# A nanobody against the bacterial UPF0311 protein ASE78_17960

The surface this nanobody covers on ASE78_17960 spans several strands, their adjoining loops and a helical stretch, with arginines scattered among nonpolar side chains. Every structure and outcome here is a model's prediction, not a laboratory measurement.

Target: MSALTLASLPAPLRSIATQPLFAMRFDVRGPENVGATPGADRRIGVITGGRFEGERLRGEVLDGGSDWQSVRRDGSWTLDVRVVLRTDDGALIGMTYGGVRRGPPEILAALARGEDVDPASYYFRSNPVFETASEKYAWLNGILAIGTGHRFPDGPLYSIFEVL

Starting nanobody: QVQLQESGGGLVQAGGSLRLSCAASGSSISSNDVGWYRQAPGKQRELLASISSVGVIYYADSVKDRFTISRDNAKNTVYLQINSLKPEDTAVYYCNSALFWNLGPVENYWGQGTQVTVSS

This is the structural model for those sequences.
Amino acid sequence: MSALTLASLPAPLRSIATQPLFAMRFDVRGPENVGATPGADRRIGVITGGRFEGERLRGEVLDGGSDWQSVRRDGSWTLDVRVVLRTDDGALIGMTYGGVRRGPPEILAALARGEDVDPASYYFRSNPVFETASEKYAWLNGILAIGTGHRFPDGPLYSIFEVL
Amino acid sequence: QVQLQESGGGLVQAGGSLRLSCAASGSSISSNDVGWYRQAPGKQRELLASISSVGVIYYADSVKDRFTISRDNAKNTVYLQINSLKPEDTAVYYCNSALFWNLGPVENYWGQGTQVTVSS
């Protein structure tokens, strides 16, 4: 190889594949507007429930989670979420993720007004990590995941993918 | 709850300027995104400019270079300086305030509007 490029790497290192894991939606209360602190402009969402649905697992989001959101100086947003999932067959799964949402100011203003916005017109991504003591779902402990989402007028819908 | 009151409109000659104010009461709007809109008779309300809680600013192409938005959080007020006014700028001008978040509904507060009339 004459240069270090992605194209010159062994084939498994040239791209990343994913497969669907589940869709997820929260029931929520808030925001609790902590406001502009020295470290962050903080808005906290309380997660009171919700659901997730996928081919390999499905169930509910338990009451008690939260999203410690911040807005950064460039107008982008970060997420900091911790929830517990319960599968239909009774397993408990801890799920934590960060995330980033950014886009053109006119698109963000339309979202704030509750208008129908093309999900492709802005960027909304997350990086879930899972933990569980369930033998059936133990494979979740050994994966990385990524998420996409769309901010509907009443909240986000996430589409979560396993990184292969 | 937030109440918004626009002021500073009026009758002005073409080429003139006005400074519109959006004064908020009831709660601080320092964490809110604030936008200025206008609506001419028979037309839909259009977004002219917005300023986020962190100072990120947007202008519509139709008013870029002529309008300037600013905020003064100590006075709980957002301003729109409107310069080089043309007869087609005649409209009712409104401000909107929203505390945006990612999880649930966003409550939007609107003022009652201030009339701007530009004579030729």
């Amino acid at each position: 190889m004459s240069a270090l490029t992605l194209a010159s790497l062994p084939a498994p290192l040239r791209s990343i594949a994913t497969q669907p894991l589940f869709a997820m939606r929260f029931d929520v209360r808030g925001p609790e507007n902590v406001g502009a602190t020295p470290g962050a402009d903080r808005r906290i969402g309380v997660i009171t429930g919700g659901r997730f649905e996928g081919e390999r697992l499905r169930g509910e989001v338990l009451d008690g989670g939260s999203d410690w959101q911040s807005v950064r100086r460039d107008g982008s947003w970060t997420l900091d979420v911790r929830v517990v999932l319960r599968t239909d067959d009774g397993a408990l799964i801890g799920m934590t993720y960060g995330g980033v949402r950014r886009g053109p100011p006119e698109i963000l203003a339309a979202l704030a007004r509750g208008e129908d916005v093309d999900p492709a017109s802005y960027y909304f991504r997350s990086n879930p990590v899972f933990e569980t003591a369930s033998e059936k779902y133990a494979w979740l402990n050994g994966i990385l995941a990524i998420g996409t989402g769309h901010r509907f007028p009443d909240g986000p819908l996430y589409s979560i993918f396993e990184v292969l | 709850q937030v109440q918004l009151q626009e002021s500073g409109g009026g009758l002005v000659q073409a080429g003139g300027s006005l400074r519109l104010s959006c004064a908020a009461s009831g709660s601080s709007i320092s964490s809110n995104d604030v936008g200025w809109y206008r609506q001419a008779p028979g037309k839909q309300r259009e977004l002219l400019a917005s300023i986020s809680s962190v100072g990120v600013i947007y202008y519509a192409d139709s008013v870029k270079d002529r309008f300037t938005i600013s905020r003064d959080n100590a006075k709980n007020t957002v301003y729109l300086q409107i310069n080089s006014l043309k007869p087609e700028d005649t409209a009712v001008y409104y401000c909107n305030s929203a505390l945006f978040w990612n999880l649930g509904p966003v409550e939007n507060y609107w003022g009652q509007g201030t009339q701007v009339t530009v004579s030729s």

Numbering is sequential along each chain, not an antibody scheme. Swaps are in the binder, and the partners they touch belong to the target. Each variant is built from and compared with the template, the best design so far.

## CDR3 and its neighbouring loops

Q: In CDR3, Leu99 rests on target Pro31, Asn33 and Arg43, and Phe100 on Trp77, Arg101, Leu111, Ala112 and Arg151. Does Leu99Asp/Phe100Tyr leave binding intact?

A: No, predicted binding suffers badly. Asp99 only grazes its partners, and Tyr100 keeps just Trp77 and Ala112. Added polarity may suit neither site.

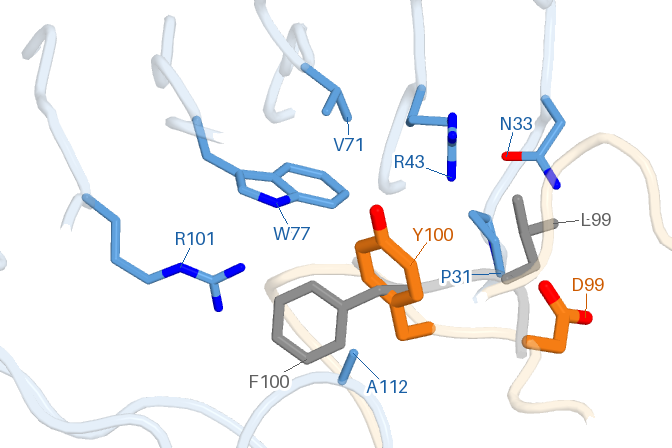
Leu99Asp/Phe100Tyr near target Pro31, Arg43 and Trp77, with old side chains gray, new ones orange and target residues blue. These views use one predicted model apiece and draw its polar contacts as dashes; the description keeps to bonds found in a majority of the models.

Q: Tyr58 in CDR2 lies against target Pro105 and Glu106, while Trp101 in CDR3 covers Val28 through Pro31 and Gly45. Tell me whether Tyr58His/Trp101Asn gains or loses affinity.

A: It loses predicted affinity. His58 hardly reaches its partners. Asn101 hydrogen-bonds to Gln69 but retains only Pro31 from the old packing, so the smaller side chains probably cover too little.

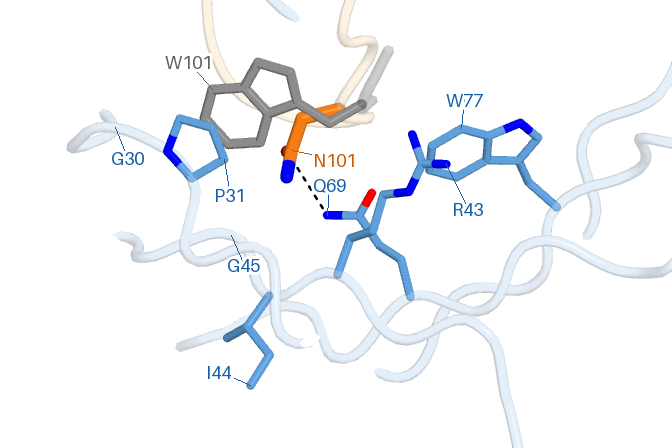
Trp101Asn beside target Gly30, Pro31, Gly45 and Gln69.

Q: Ser31 in CDR1 hydrogen-bonds to target Asn33 and Arg43, Leu99 sits nearby, and Val106 in CDR3 skims Ala112, Arg151 and Pro153. Is Ser31Gly/Leu99Lys/Val106Ile a weaker or stronger partner?

A: Much weaker, the model suggests. Ile106 gains packing, but Gly31 loses the Asn33 bond and Lys99 holds only Pro31. A positive charge near Arg43 may also hurt.

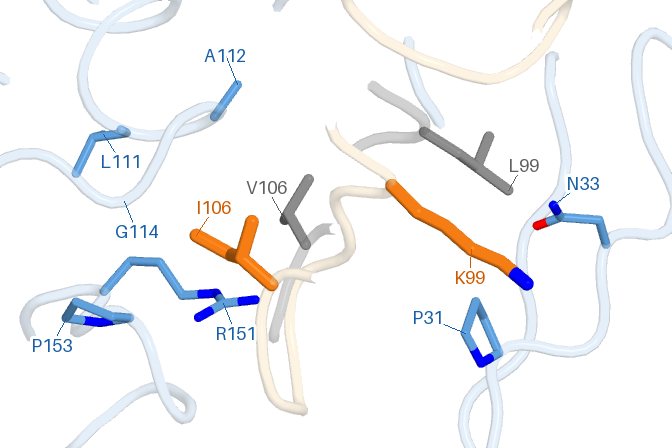
Leu99Lys and Val106Ile with target Pro31, Asn33, Ala112 and Pro153.

Q: Ser53 in CDR2 hydrogen-bonds to target Arg43, Phe100 meets Trp77, and Leu103 in CDR3 contacts Phe26, Val28, Gly45, Asp67 and Pro156. Should I expect Ser53Val/Phe100Tyr/Leu103Asn to boost binding?

A: No, expect a steep decline. The model cannot place this variant reliably, so contacts offer no explanation.

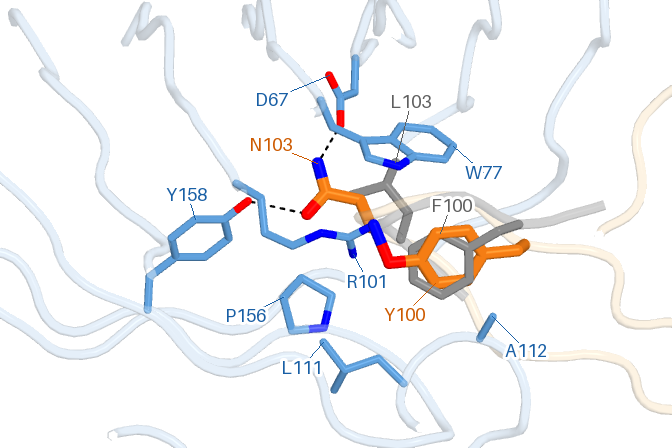
Phe100Tyr and Leu103Asn with target Asp67, Trp77 and Pro156.

## Around target Arg101 and Arg151

Q: In CDR3, Asn102 hydrogen-bonds to target Arg101 and lies on Leu79, while Glu107 has no lasting partner. Does Asn102Asp/Glu107Lys leave binding intact?

A: No, it impairs modelled binding. Asp102 forms a salt bridge with Arg101 but sits close to Asp67, and that repulsion may offset the gain. Lys107 reaches Pro31, while binder Tyr37 loses its bond to Arg113.

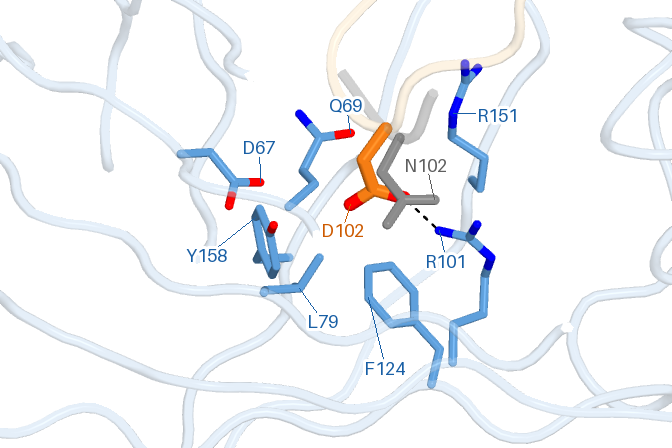
Asn102Asp among target Asp67, Gln69, Leu79 and Arg101.

Q: Val54 in CDR2 touches target Val71 through Arg73, Phe100 lies against Trp77, and the Gly104 backbone in CDR3 bonds to Arg151. Tell me whether Val54Ile/Phe100Leu/Gly104Ser gains or loses affinity.

A: Predicted affinity falls sharply, and no dependable pose emerges. Position 104 might need glycine's flexibility, but any of these swaps could be responsible.

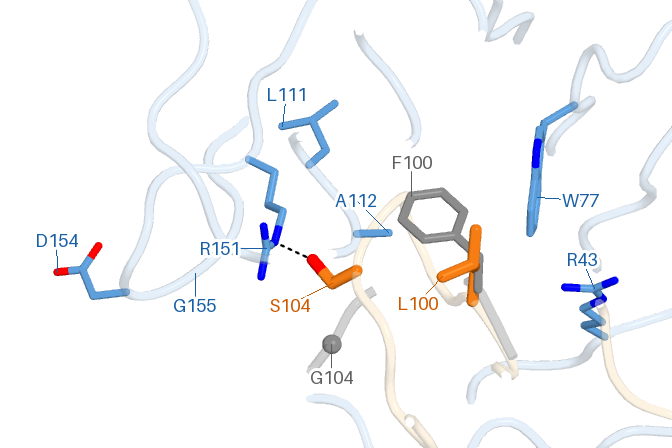
Phe100Leu and Gly104Ser near target Trp77, Arg151 and Asp154.

Q: Tyr58 leans on target Pro105 and Glu106, Leu103 on Val28 and Pro156, and Asn108 in CDR3 bonds to the Ala112 backbone. Is Tyr58Ser/Leu103Gly/Asn108Asp a weaker or stronger partner?

A: Far weaker, by prediction. Its placement is too uncertain to show which swap matters.

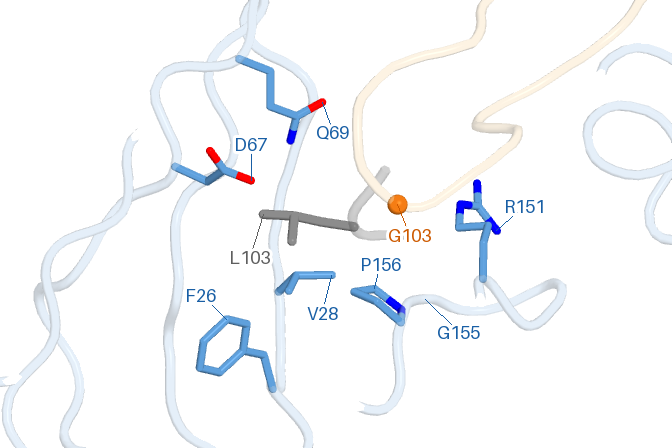
Leu103Gly, laid onto the template's pose, near target Phe26, Val28 and Pro156.

## Along the CDR3 loop

Q: Phe100 fills the space by target Trp77, Leu111 and Ala112, and its backbone bonds to Arg43. Should I expect Phe100Gly to boost binding?

A: Yes, a boost is predicted, and this becomes the template. The ring's packing vanishes, but the Arg43 bond survives. Binder Leu103 gains a backbone bond with Gly155, and binder Val106 meets Arg113. The ring may have crowded the loop, which would also fit the poor results with tyrosine and leucine here.

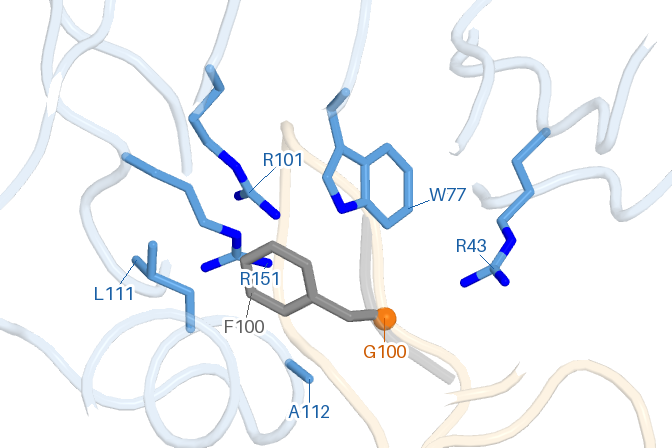
Phe100Gly beside target Arg43, Trp77 and Ala112.

Q: Leu103 now touches target Val28, Gly45 and Pro156 and bonds to Gly155. Does Leu103Gly leave binding intact?

A: Yes, predicted binding is essentially untouched, and the template stays. Gly103 makes only glancing contact, and binder Trp101 and Gly104 lose their bonds to Arg151. The contacts do not explain this tolerance, but leucine seems dispensable on this template.

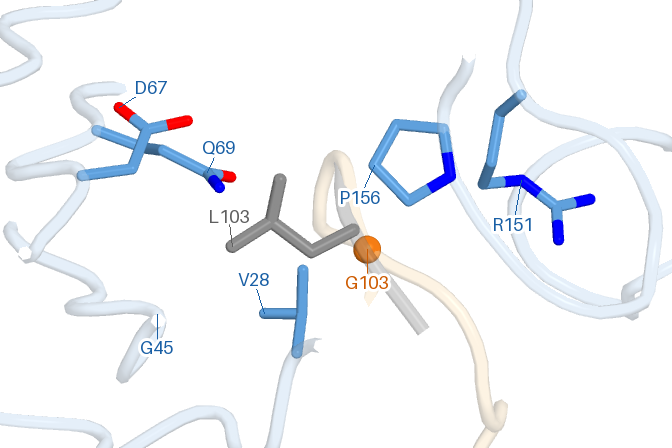
Leu103Gly near target Val28, Gly45 and Pro156.

Q: Asn96 in CDR3 brushes target Arg113, Leu99 rests on Pro31, Asn33 and Arg43, and Gly104 bonds to Arg151. Tell me whether Asn96Ile/Leu99Met/Gly104Arg gains or loses affinity.

A: It loses a great deal of predicted affinity, with no trustworthy pose. A bulky positive side chain beside Arg151 is a plausible, unproven cause.

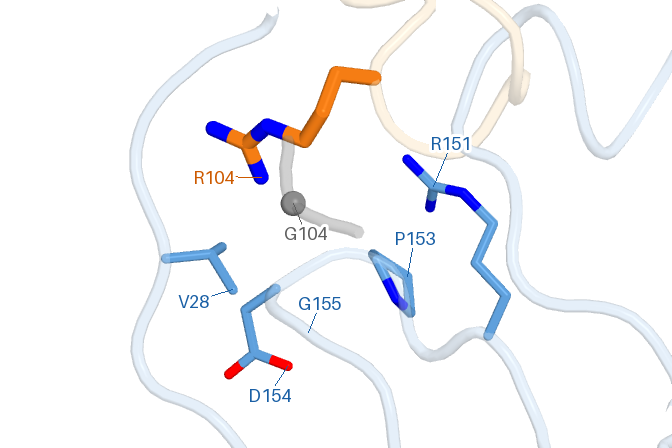
Gly104Arg, laid onto the template's pose, near target Arg151, Pro153 and Asp154.

Q: Leu103 still lies against target Val28, Gly45 and Pro156, and Glu107 lacks a steady partner. Is Leu103Gly/Glu107Tyr a weaker or stronger partner?

A: Stronger, the model indicates, and both swaps enter the template. The Gly103 backbone bonds to Arg151, and binder Ser53 to Asp41. Since Leu103Gly alone is neutral, Glu107Tyr seems to make the difference, at least alongside it. Tyr107 has no consistent contact, so the reason is unclear.

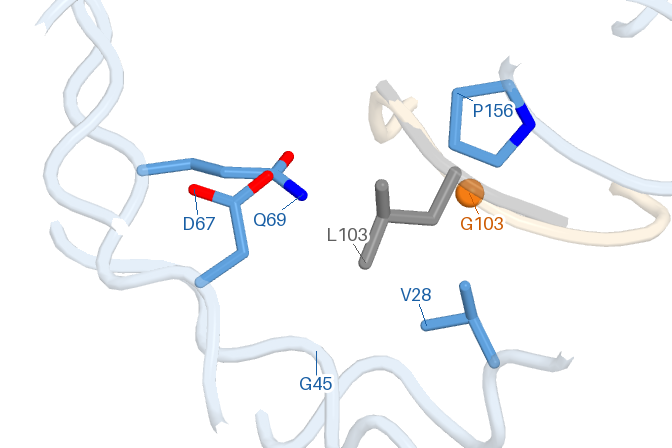
Leu103Gly with target Val28, Asp67, Gln69 and Pro156.

## The flanks at target Asn33 and Ala109

Q: Ser50 in CDR2 just reaches target Ala109, Leu99 covers Pro31, Asn33 and Arg43, and Gly100 bonds to Arg43. Should I expect Ser50Leu/Leu99Phe/Gly100Ala to boost binding?

A: Yes, the prediction improves, and all three join the template. Leu50 settles against Glu106 and Ala109, Phe99 keeps leucine's partners, and Ala100 touches Trp77 while retaining the Arg43 bond. Snugger nonpolar packing probably helps, though no single swap can be credited.

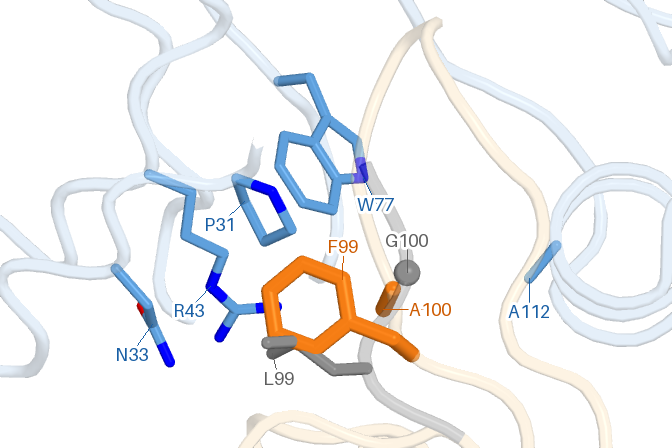
Leu99Phe and Gly100Ala against target Pro31, Asn33, Arg43 and Trp77.

Q: Ser31 hydrogen-bonds to target Asn33 and Arg43, and the Gly103 backbone to Arg151. Does Ser31Gln/Gly103Asp leave binding intact?

A: No, predicted binding weakens. Gln31 adds a bond to Asp41 and Asp103 one to Gln69, but Asp103 also lands beside Asp67, and binder Gly104 loses its Arg151 bond. Like charges may outweigh the new bonds.

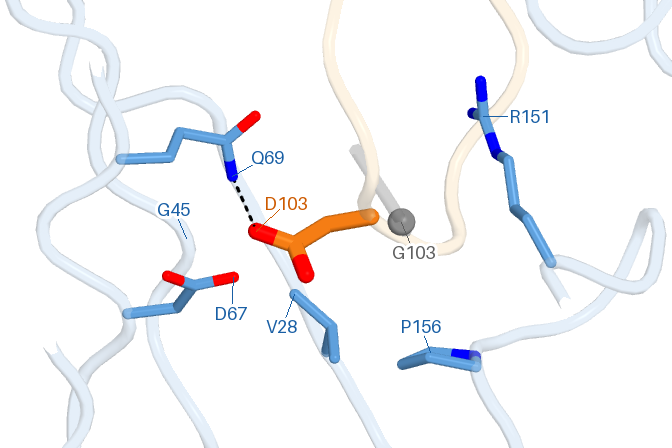
Gly103Asp near target Val28, Asp67, Gln69 and Arg151.

Q: Ser31 bonds to target Asn33 and Arg43, while Tyr58 covers Pro105 and Glu106. Tell me whether Ser31Lys/Tyr58His gains or loses affinity.

A: The modelled loss is large. Lys31 forfeits serine's hydrogen bonds and brings a positive charge toward Arg43, while His58 keeps only Pro105. Both changes could contribute.

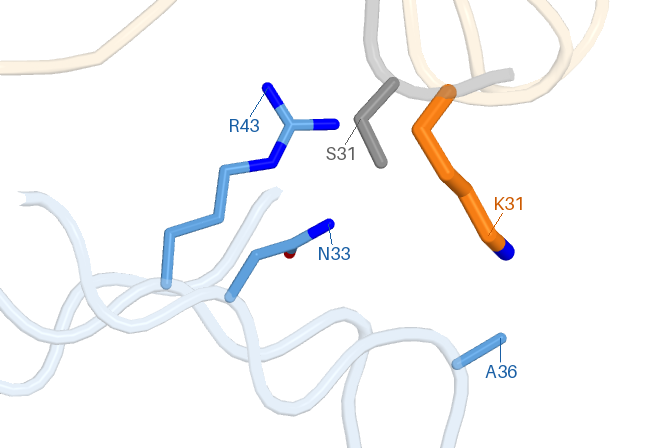
Ser31Lys beside target Asn33, Ala36 and Arg43.

Q: Leu50 sits on target Glu106 and Ala109, Ser53 bonds to Arg43, and Asn108 lies against Arg113. Is Leu50Phe/Ser53Ala/Asn108Ser a weaker or stronger partner?

A: Considerably weaker, according to the prediction. Phe50 trades Glu106 for Pro105, Ser108 still meets Arg113, and Ala53 loses the Arg43 bond. That loss, or the bulkier ring, may unsettle CDR3, where binder Trp101 and Asn102 also lose hydrogen bonds.

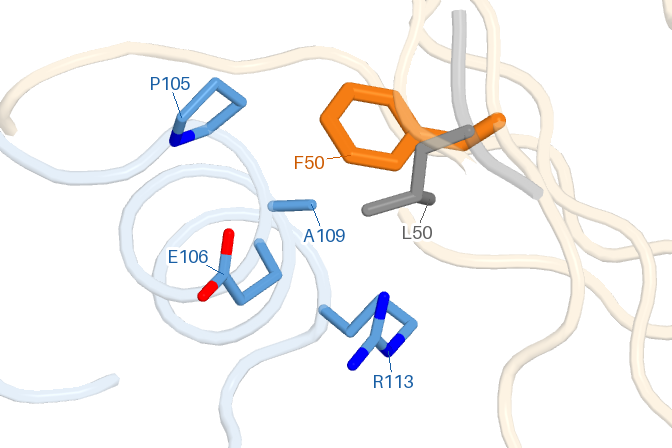
Leu50Phe against target Pro105, Glu106 and Ala109.

## What this target wants

The best design carries Ser50Leu/Leu99Phe/Phe100Ala/Leu103Gly/Glu107Tyr. Its modelled interface is confident, and its predicted binding is far better than the start's.

Final nanobody: QVQLQESGGGLVQAGGSLRLSCAASGSSISSNDVGWYRQAPGKQRELLALISSVGVIYYADSVKDRFTISRDNAKNTVYLQINSLKPEDTAVYYCNSAFAWNGGPVYNYWGQGTQVTVSS

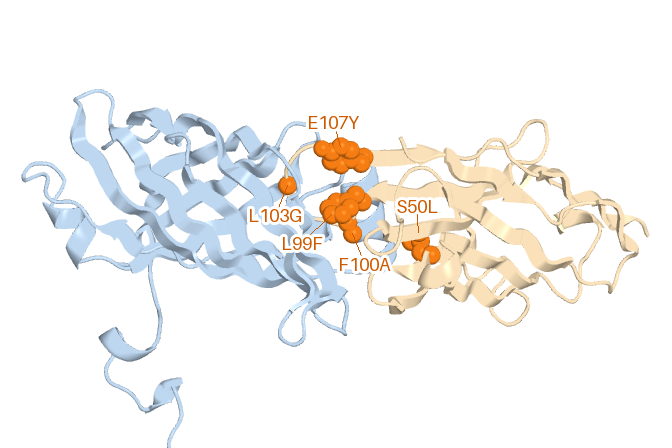
The final complex, with the target pale blue, the binder pale orange and side chains that differ from the start as orange spheres.

The predictions favor a CDR3 that pairs large rings with small residues. Binder Phe99 and Trp101 cover the patch around target Pro31, which Tyr107 also reaches in the final model. Position 100, facing target Trp77, does best with glycine or alanine. Neutral Asn102 bonds to target Arg101, and glycines at 103 and 104 offer their backbones to target Arg151.

On the flanks, the predictions favor the small hydrogen-bonding binder residues Ser31 and Ser53 by target Asn33 and Arg43, with Leu50 and Tyr58 packed against the target's helix.

They disfavor bulk at binder position 100, acids at 102 or 103 near target Asp67, charge at 99, and positive side chains at 31 or 104 beside target arginines. Most of these preferences come from combined swaps, so the benefit of shrinking Phe100 is the best supported.